Student: The site on this TPR domain protein from Cyanophyceae mixes greasy leucines and isoleucines with charged and polar side chains. How does a 92-residue minibinder cover the first kind without stranding the second?
Target: MFCLKIPVTCLSLIIATSTMYNVVISKVEASPIPTQQQTATNWLLKGKLKVKQQDYSGALSDFTQAIKIDPKNAEAYYQRGLIYVRYTQPQPLNSDGNIPGCEIVDKLRIVCPFALIDKVAEYKRKAITDFSQAIQLNPLYAAAYHQRGSIQEETEKKLVDFQVATELYQQQSLELLKTDQFAEVLSIWDIIDQLDIKTQSLSRLQVLQESQDLKNPINSSTVSPESCEQLEQQGRMALRNGDRNTALQKFKRLVSKCQGAKYQRRQATIEALEKIRN
Starting binder: MTLVELFAEIFEKRVKESLKSENIPPDKEIIAFIMGEDLPLSEEEKEIYRKIRDKVIDEFEKEFPELISDYSGFKSKMYKKIAEVVIKRLKK

Predicted complex (target, then binder):
Amino acid sequence: MFCLKIPVTCLSLIIATSTMYNVVISKVEASPIPTQQQTATNWLLKGKLKVKQQDYSGALSDFTQAIKIDPKNAEAYYQRGLIYVRYTQPQPLNSDGNIPGCEIVDKLRIVCPFALIDKVAEYKRKAITDFSQAIQLNPLYAAAYHQRGSIQEETEKKLVDFQVATELYQQQSLELLKTDQFAEVLSIWDIIDQLDIKTQSLSRLQVLQESQDLKNPINSSTVSPESCEQLEQQGRMALRNGDRNTALQKFKRLVSKCQGAKYQRRQATIEALEKIRN
Amino acid sequence: MTLVELFAEIFEKRVKESLKSENIPPDKEIIAFIMGEDLPLSEEEKEIYRKIRDKVIDEFEKEFPELISDYSGFKSKMYKKIAEVVIKRLKK
Repeated sequence: MFCLKIPVTCLSLIIATSTMYNVVISKVEASPIPTQQQTATNWLLKGKLKVKQQDYSGALSDFTQAIKIDPKNAEAYYQRGLIYVRYTQPQPLNSDGNIPGCEIVDKLRIVCPFALIDKVAEYKRKAITDFSQAIQLNPLYAAAYHQRGSIQEETEKKLVDFQVATELYQQQSLELLKTDQFAEVLSIWDIIDQLDIKTQSLSRLQVLQESQDLKNPINSSTVSPESCEQLEQQGRMALRNGDRNTALQKFKRLVSKCQGAKYQRRQATIEALEKIRN
Repeated sequence: MTLVELFAEIFEKRVKESLKSENIPPDKEIIAFIMGEDLPLSEEEKEIYRKIRDKVIDEFEKEFPELISDYSGFKSKMYKKIAEVVIKRLKK
């Protein structure tokens, strides 16, 4: 339908790179013969865009369609699981005065997913099932372990999932260090920090449950936590600035002087920073 | 053991300790009232027990904010489930 005067260059480039306004009924986004995997990926992308628009009901439908087309798409299960987690939480009304996740069938009828009517426990089970399916399809899916751990009721199962997620994120950060992708490493380390806090809180809660004395456990660090955290943050800032040598210096001092799992992980970080890709 | 069950054990223990510090015996009926059951008490007694409950809740939110914020569902539902676990345990 484009009537551009230089049609060859405009048509080929615009179709290849553009999200044209007729995309819903157009073949602009799709190749002439899309594969099953590529078609499911298109639905997955559409669902993610609807999440950004807070259209959770539409996103749920798109992720379900992606799964229907390709039942081996681990990310589609993960993303649908996230929608079910959202449904376990209090929802503000949208601008139409309706609960988010309801579909408008026509101007006079509104249909809500059965899961919005069900109790929180039903949505929790669906989320756990989808995260578990994502993990079965991709056992290295750190985010799926993280999310399953968060919503899991059993504390031992939570701890196991958090531990696996932490190990997988740590491994991902080491690979990214080898290719100088420091911004992504820092983003991963922020996630590991959150996992560490949750794990430590669960462990503290278990100690309190077992203890007759409700005092907090003593800190195992022999050096001031502020001094150690300053070295950690200086190393992170050096990475943010691309200063590999300063980062190495700070992390070597950190590992030599500081205790705790967070700081001792920097031993592998040092090794990765010192290695040239073999 | 679920996260709610773990909190419930600590909740009950801290309630008992607070009652002892107020020279109040930690009787099952008093603990059950603190968890939301009815008991014929004066308003002065009820206020003391409500303060004990609220203190423990405030401690949990200060000490474990990340676990409470991650709890699926409403925070008030978590404390209601904690109360249910404690009451069920008391009635064994």

Tutor: Each step mutates the reference, the best binder so far. All structures and effects here come from computation, not measurement.

Student: Does Leu6Val + Ser72Trp give better affinity? Leu6 lies against target Thr155, Leu205, Gln206 and Gln209; Ser72 touches target Thr88 and Ile151 and hydrogen-bonds to Lys124.

Tutor: No, far poorer predicted affinity, with no reliable placement. Valine may fall short, or tryptophan crowd a polar spot.

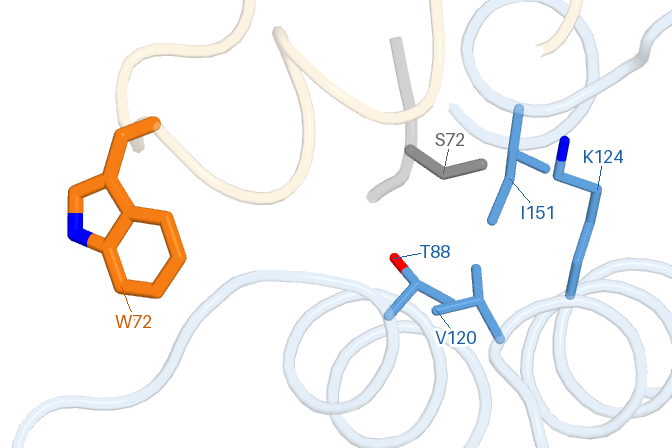
Ser72Trp near target Thr88, Lys124 and Ile151, with the old side chain gray, the new orange and target residues blue. Throughout, dashed lines are the polar contacts of just the one model drawn; the text follows the consensus of the predictions, so the two can differ.

Student: Is the interaction reinforced by Ile10Ser + Glu66Val + Gly73Ser? Ile10 meets target Leu205, Leu208 and Gln209, Glu66 hydrogen-bonds to target Ser201, and Gly73's backbone to target Thr88.

Tutor: No, it is predicted to be badly undermined, leaving the pose uncertain. Losing both nonpolar packing and a hydrogen bond could explain it.

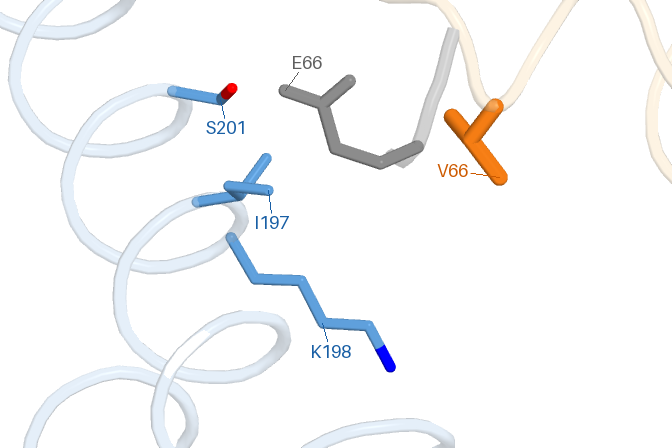
Glu66Val near target Ile197, Lys198 and Ser201.

Student: Up, down or flat for Leu3Tyr + Ile10Leu + Phe64Lys? Leu3's backbone bonds to target Glu153, Ile10 covers the target's leucines, and Phe64 rests on target Ser201, Arg204, Leu205 and Leu208.

Tutor: Sharply down in the prediction, with no dependable pose. One suspect is lysine's charge among leucines and beside an arginine.

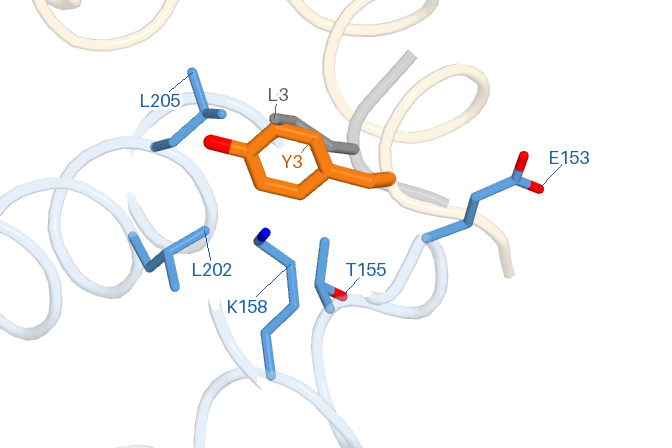
Leu3Tyr near target Glu153, Lys158 and Leu202.

Student: Glu17Trp + Phe64Thr + Leu67Val: gain, loss or wash? Glu17 grazes target Leu214, Phe64 covers the leucine patch, and Leu67 touches target Ser201 and Leu202.

Tutor: A large predicted loss, without a settled pose. Shrinking two neighboring side chains may leave the target's helix poorly covered.

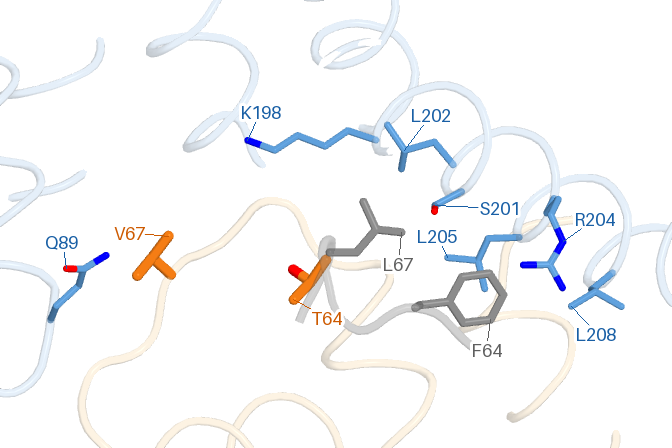
Phe64Thr + Leu67Val near target Ser201, Leu202 and Leu205.

Student: How does Met1His + Glu9Asp + Phe64Leu + Glu66Val change affinity? Met1's backbone bonds to target Glu154 and Thr155, Glu9 to target Gln209, and Glu66 to target Ser201, beside Phe64's patch.

Tutor: It probably lowers it greatly; no trustworthy pose is predicted. Shorter side chains may miss their partners, though no mutation is isolated.

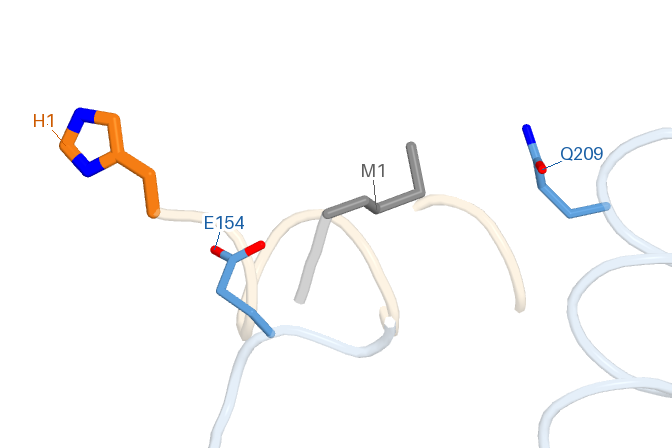
Met1His near target Glu154 and Gln209.

Student: Does Ile10Val + Ile82Val improve affinity? Ile10 sits on target Leu205, Leu208 and Gln209; Ile82 has no lasting target contact.

Tutor: Yes, far better predicted affinity, making this the reference. Val10 keeps those partners and Val82 stays clear. Binder Tyr71 gains a backbone hydrogen bond to target Lys124, and binder Phe74 reaches target Gln89. Trimming may let the binder settle better, but the contacts don't show which valine matters.

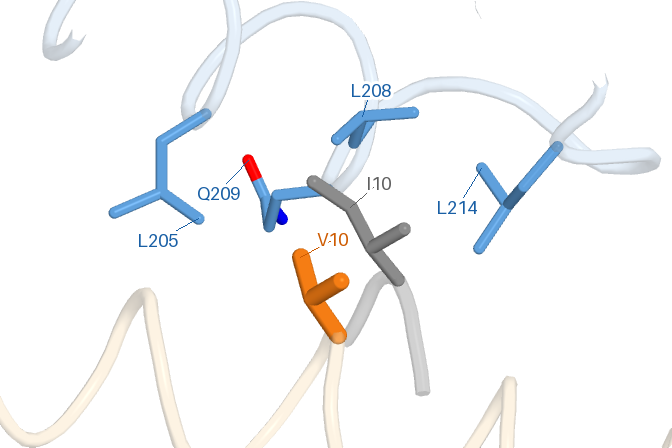
Ile10Val near target Leu205, Leu208 and Gln209.

Student: Is Ile57Leu + Leu67Gln likely to reinforce the interaction? Ile57 leans on target Lys107, Leu67 on target Ser201 and Leu202.

Tutor: No, the prediction is much weaker and the pose unresolved. A polar amide may be a poor partner for the target's Leu202.

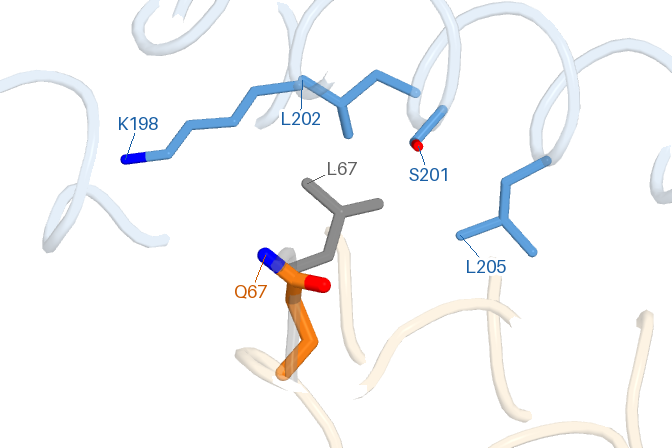
Leu67Gln near target Ser201, Leu202 and Leu205.

Student: Up, down or flat for Phe64His + Leu67Gln? Both original residues lie along the target helix bearing Ser201.

Tutor: Far down, as modelled, with no convincing placement. Both become more polar, which plausibly suits that leucine-rich face badly.

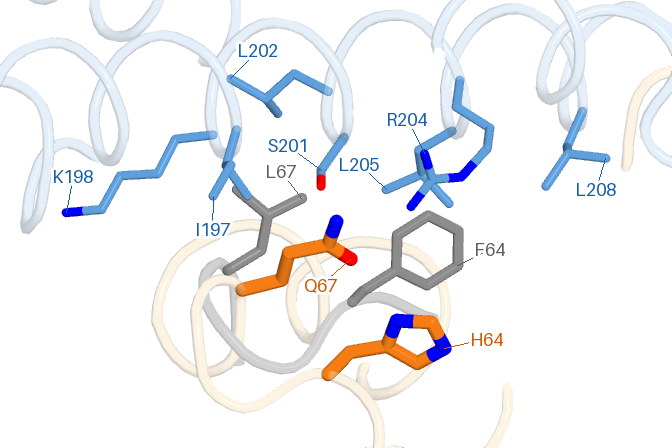
Phe64His + Leu67Gln near target Leu202, Leu205 and Leu208.

Student: Gain, loss or wash for Asp70Leu + Ser76His + Lys77Leu + Tyr79Phe? Asp70 hydrogen-bonds to target Ser150 and salt-bridges Lys198. Ser76 touches target Ile110, Lys77 bonds to target Ile117's backbone, and Tyr79 contacts target Leu108.

Tutor: A predicted gain, and the new reference. Leu70 keeps the packing without the polar bonds, His76 spans target Ile104, Lys107 and Ile110, and Leu77 and Phe79 only brush the target. Histidine's wider coverage may help, but credit belongs to the set.

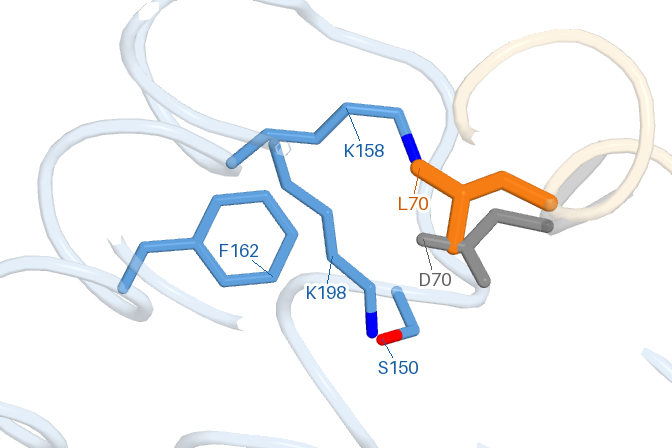
Asp70Leu near target Ser150 and Lys198.

Student: What does Leu67Val + Leu70Lys do to affinity? Leu67 touches target Ser201, Leu202 and Leu205; Leu70 touches target Ser150 and Lys198.

Tutor: It is expected to fall steeply, and no firm pose emerges. Valine has less reach, and the target's Lys198 may repel the new lysine.

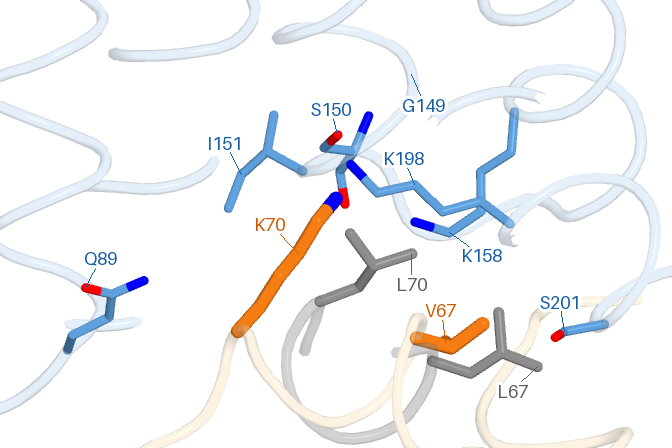
Leu67Val + Leu70Lys near target Ser150, Lys198 and Ser201.

Student: Is affinity better with Phe7Val + Arg14Glu + Ser72Asn + Gly73Ser? Phe7 rests on target Leu205, Arg14 skims target Leu208, and Ser72 and Gly73 skim target Gln89.

Tutor: No, predicted affinity is poorer. The binder shifts, Glu14 pairs with target Lys52, and positions 72 and 73 lose touch. Binder Val7 and Val10 leave target Leu205, and binder Phe64 leaves Leu208. The salt bridge apparently cannot repay that packing.

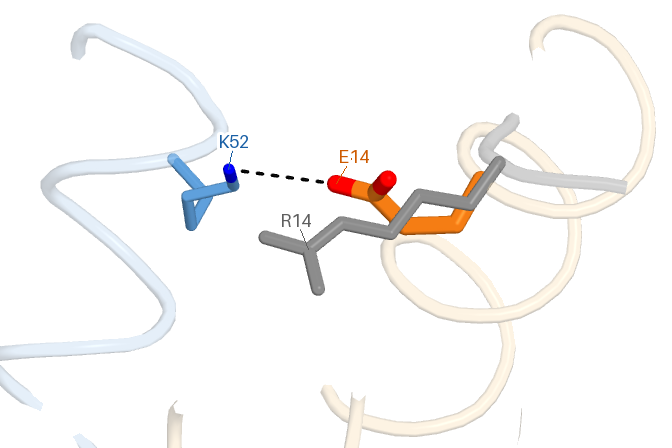
Arg14Glu near target Lys52.

Student: Would Ile57Leu + Asp58Glu reinforce the interaction? Ile57 contacts target Lys107 and Leu108; Asp58 salt-bridges that lysine.

Tutor: No, it is predicted to be undermined. Both keep their partners, while binder Phe79 gains target Leu108 and binder Ala83 loses it. The contacts offer no clear explanation.

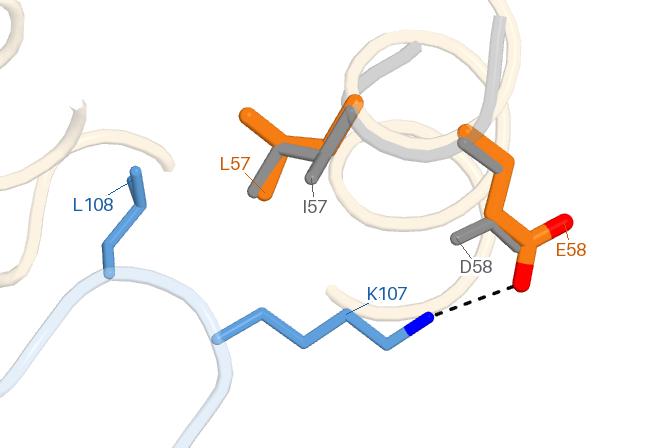
Ile57Leu + Asp58Glu near target Lys107 and Leu108.

Student: Up, down or flat with Met1Arg + Leu3Phe + Phe74Leu? Met1 and Leu3 make backbone bonds to target residues 153 to 155, Leu3 touches target Lys158, and Phe74 covers target Ile99 and Ile110.

Tutor: Well down, by prediction. Arg1 adds a hydrogen bond to target Gln209 and Phe3 reaches target Leu202 and Leu205, but Leu74 loses target Ile110 and binder Glu66 loses Ser201. Extra contacts need not mean a better fit.

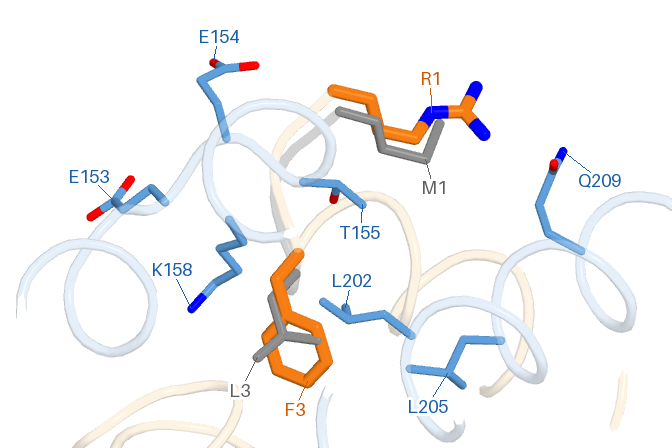
Met1Arg + Leu3Phe near target Leu202, Leu205 and Gln209.

Student: Ser69Ala + Leu70Asp + Val82Ile: gain, loss or wash? Of these, only Leu70 steadily touches the target, at Ser150 and Lys198.

Tutor: A computed gain, so this becomes the reference. Asp70 recovers its hydrogen bond and salt bridge, a plausible cause, while Ala69 and Ile82 stay off the target. Binder Leu77 also reaches target Val120. With these reversions, the earlier gains may have owed little to Leu70 or Val82.

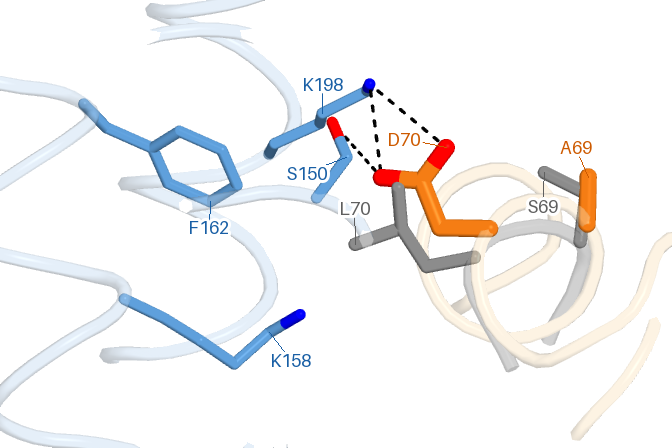
Ser69Ala + Leu70Asp near target Ser150 and Lys198.

Student: How does affinity respond to Met1Asn + Glu9Asn + Asp54Tyr? Met1 bonds to target Glu154 and Thr155 and touches Gln209, Glu9 hydrogen-bonds to that glutamine, and Asp54 touches target Lys107.

Tutor: It is predicted to drop. Asn9 keeps its bond and Tyr54 adds target Asp106, but Asn1 loses target Glu154 and Gln209, and binder Phe64 slips off target Leu208. Those losses may outweigh the additions.

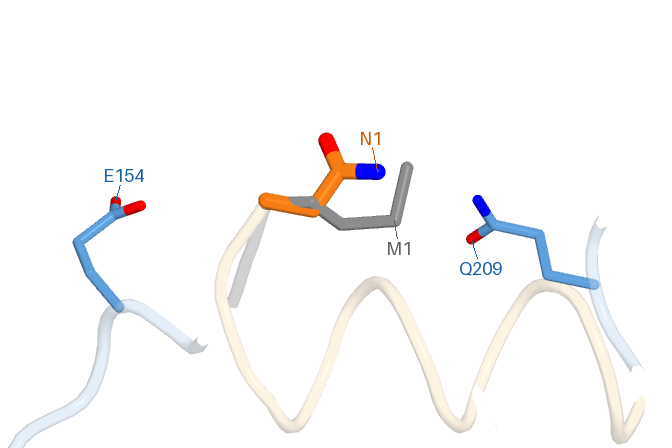
Met1Asn near target Glu154 and Gln209.

Student: Does Leu3Arg + Glu17Asp + Gly36Glu + Leu67Ile give better affinity? Leu3's backbone bonds to target Glu153, Glu17 touches target Leu214, Gly36 grazes target Leu108 and Arg109, and Leu67 meets target Ser201 and Leu202.

Tutor: No, far poorer in the prediction. Arg3 approaches target Lys158, Asp17 and Ile67 barely make contact, Glu36 only skims target Arg109, and binder Asp70 loses target Ser150. Repulsion and looser packing are likely contributors.

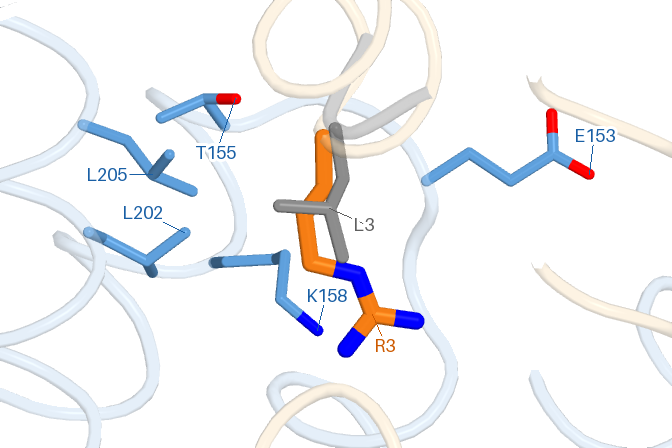
Leu3Arg near target Glu153, Lys158 and Leu202.

Student: Which design comes out best?

Tutor: The one carrying Ile10Val + Ser69Ala + Ser76His + Lys77Leu + Tyr79Phe, predicted to bind far better than the start, with a confidently modelled interface.
Final binder: MTLVELFAEVFEKRVKESLKSENIPPDKEIIAFIMGEDLPLSEEEKEIYRKIRDKVIDEFEKEFPELIADYSGFKHLMFKKIAEVVIKRLKK

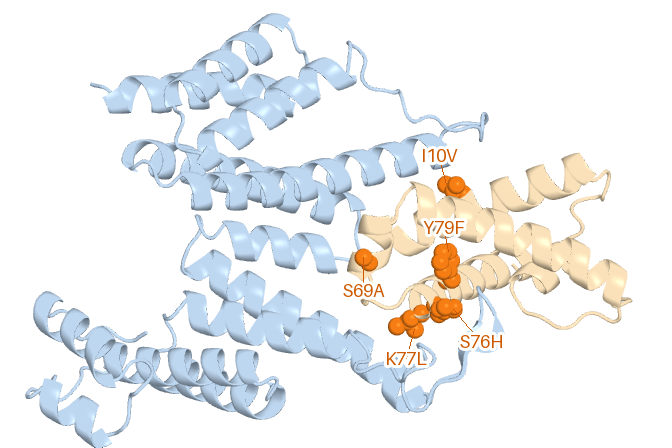
The final complex, target pale blue and binder pale orange, with side chains changed from the start as orange spheres.

Student: What does this target want from a binder?

Tutor: The predictions favor nonpolar cover for the target helix bearing Leu202, Leu205 and Leu208, supplied by binder Leu6, Phe7, a compact Val10, Phe64 and Leu67. Binder Phe74, His76 and Leu77 cover a second, isoleucine-rich patch, and Ile57 meets target Leu108.

Around these, they favor acids at binder positions 58 and 70, facing target Lys107 and Lys198, a hydrogen-bonding side chain at 9, and backbone bonds from the binder's first residues to target residues 153 to 155.

They argue against shrinking or polarizing binder Phe64 and Leu67, and against positive charge at binder positions 3 and 70, near target lysines. Since mutations always come in groups here, each single-position preference remains an inference.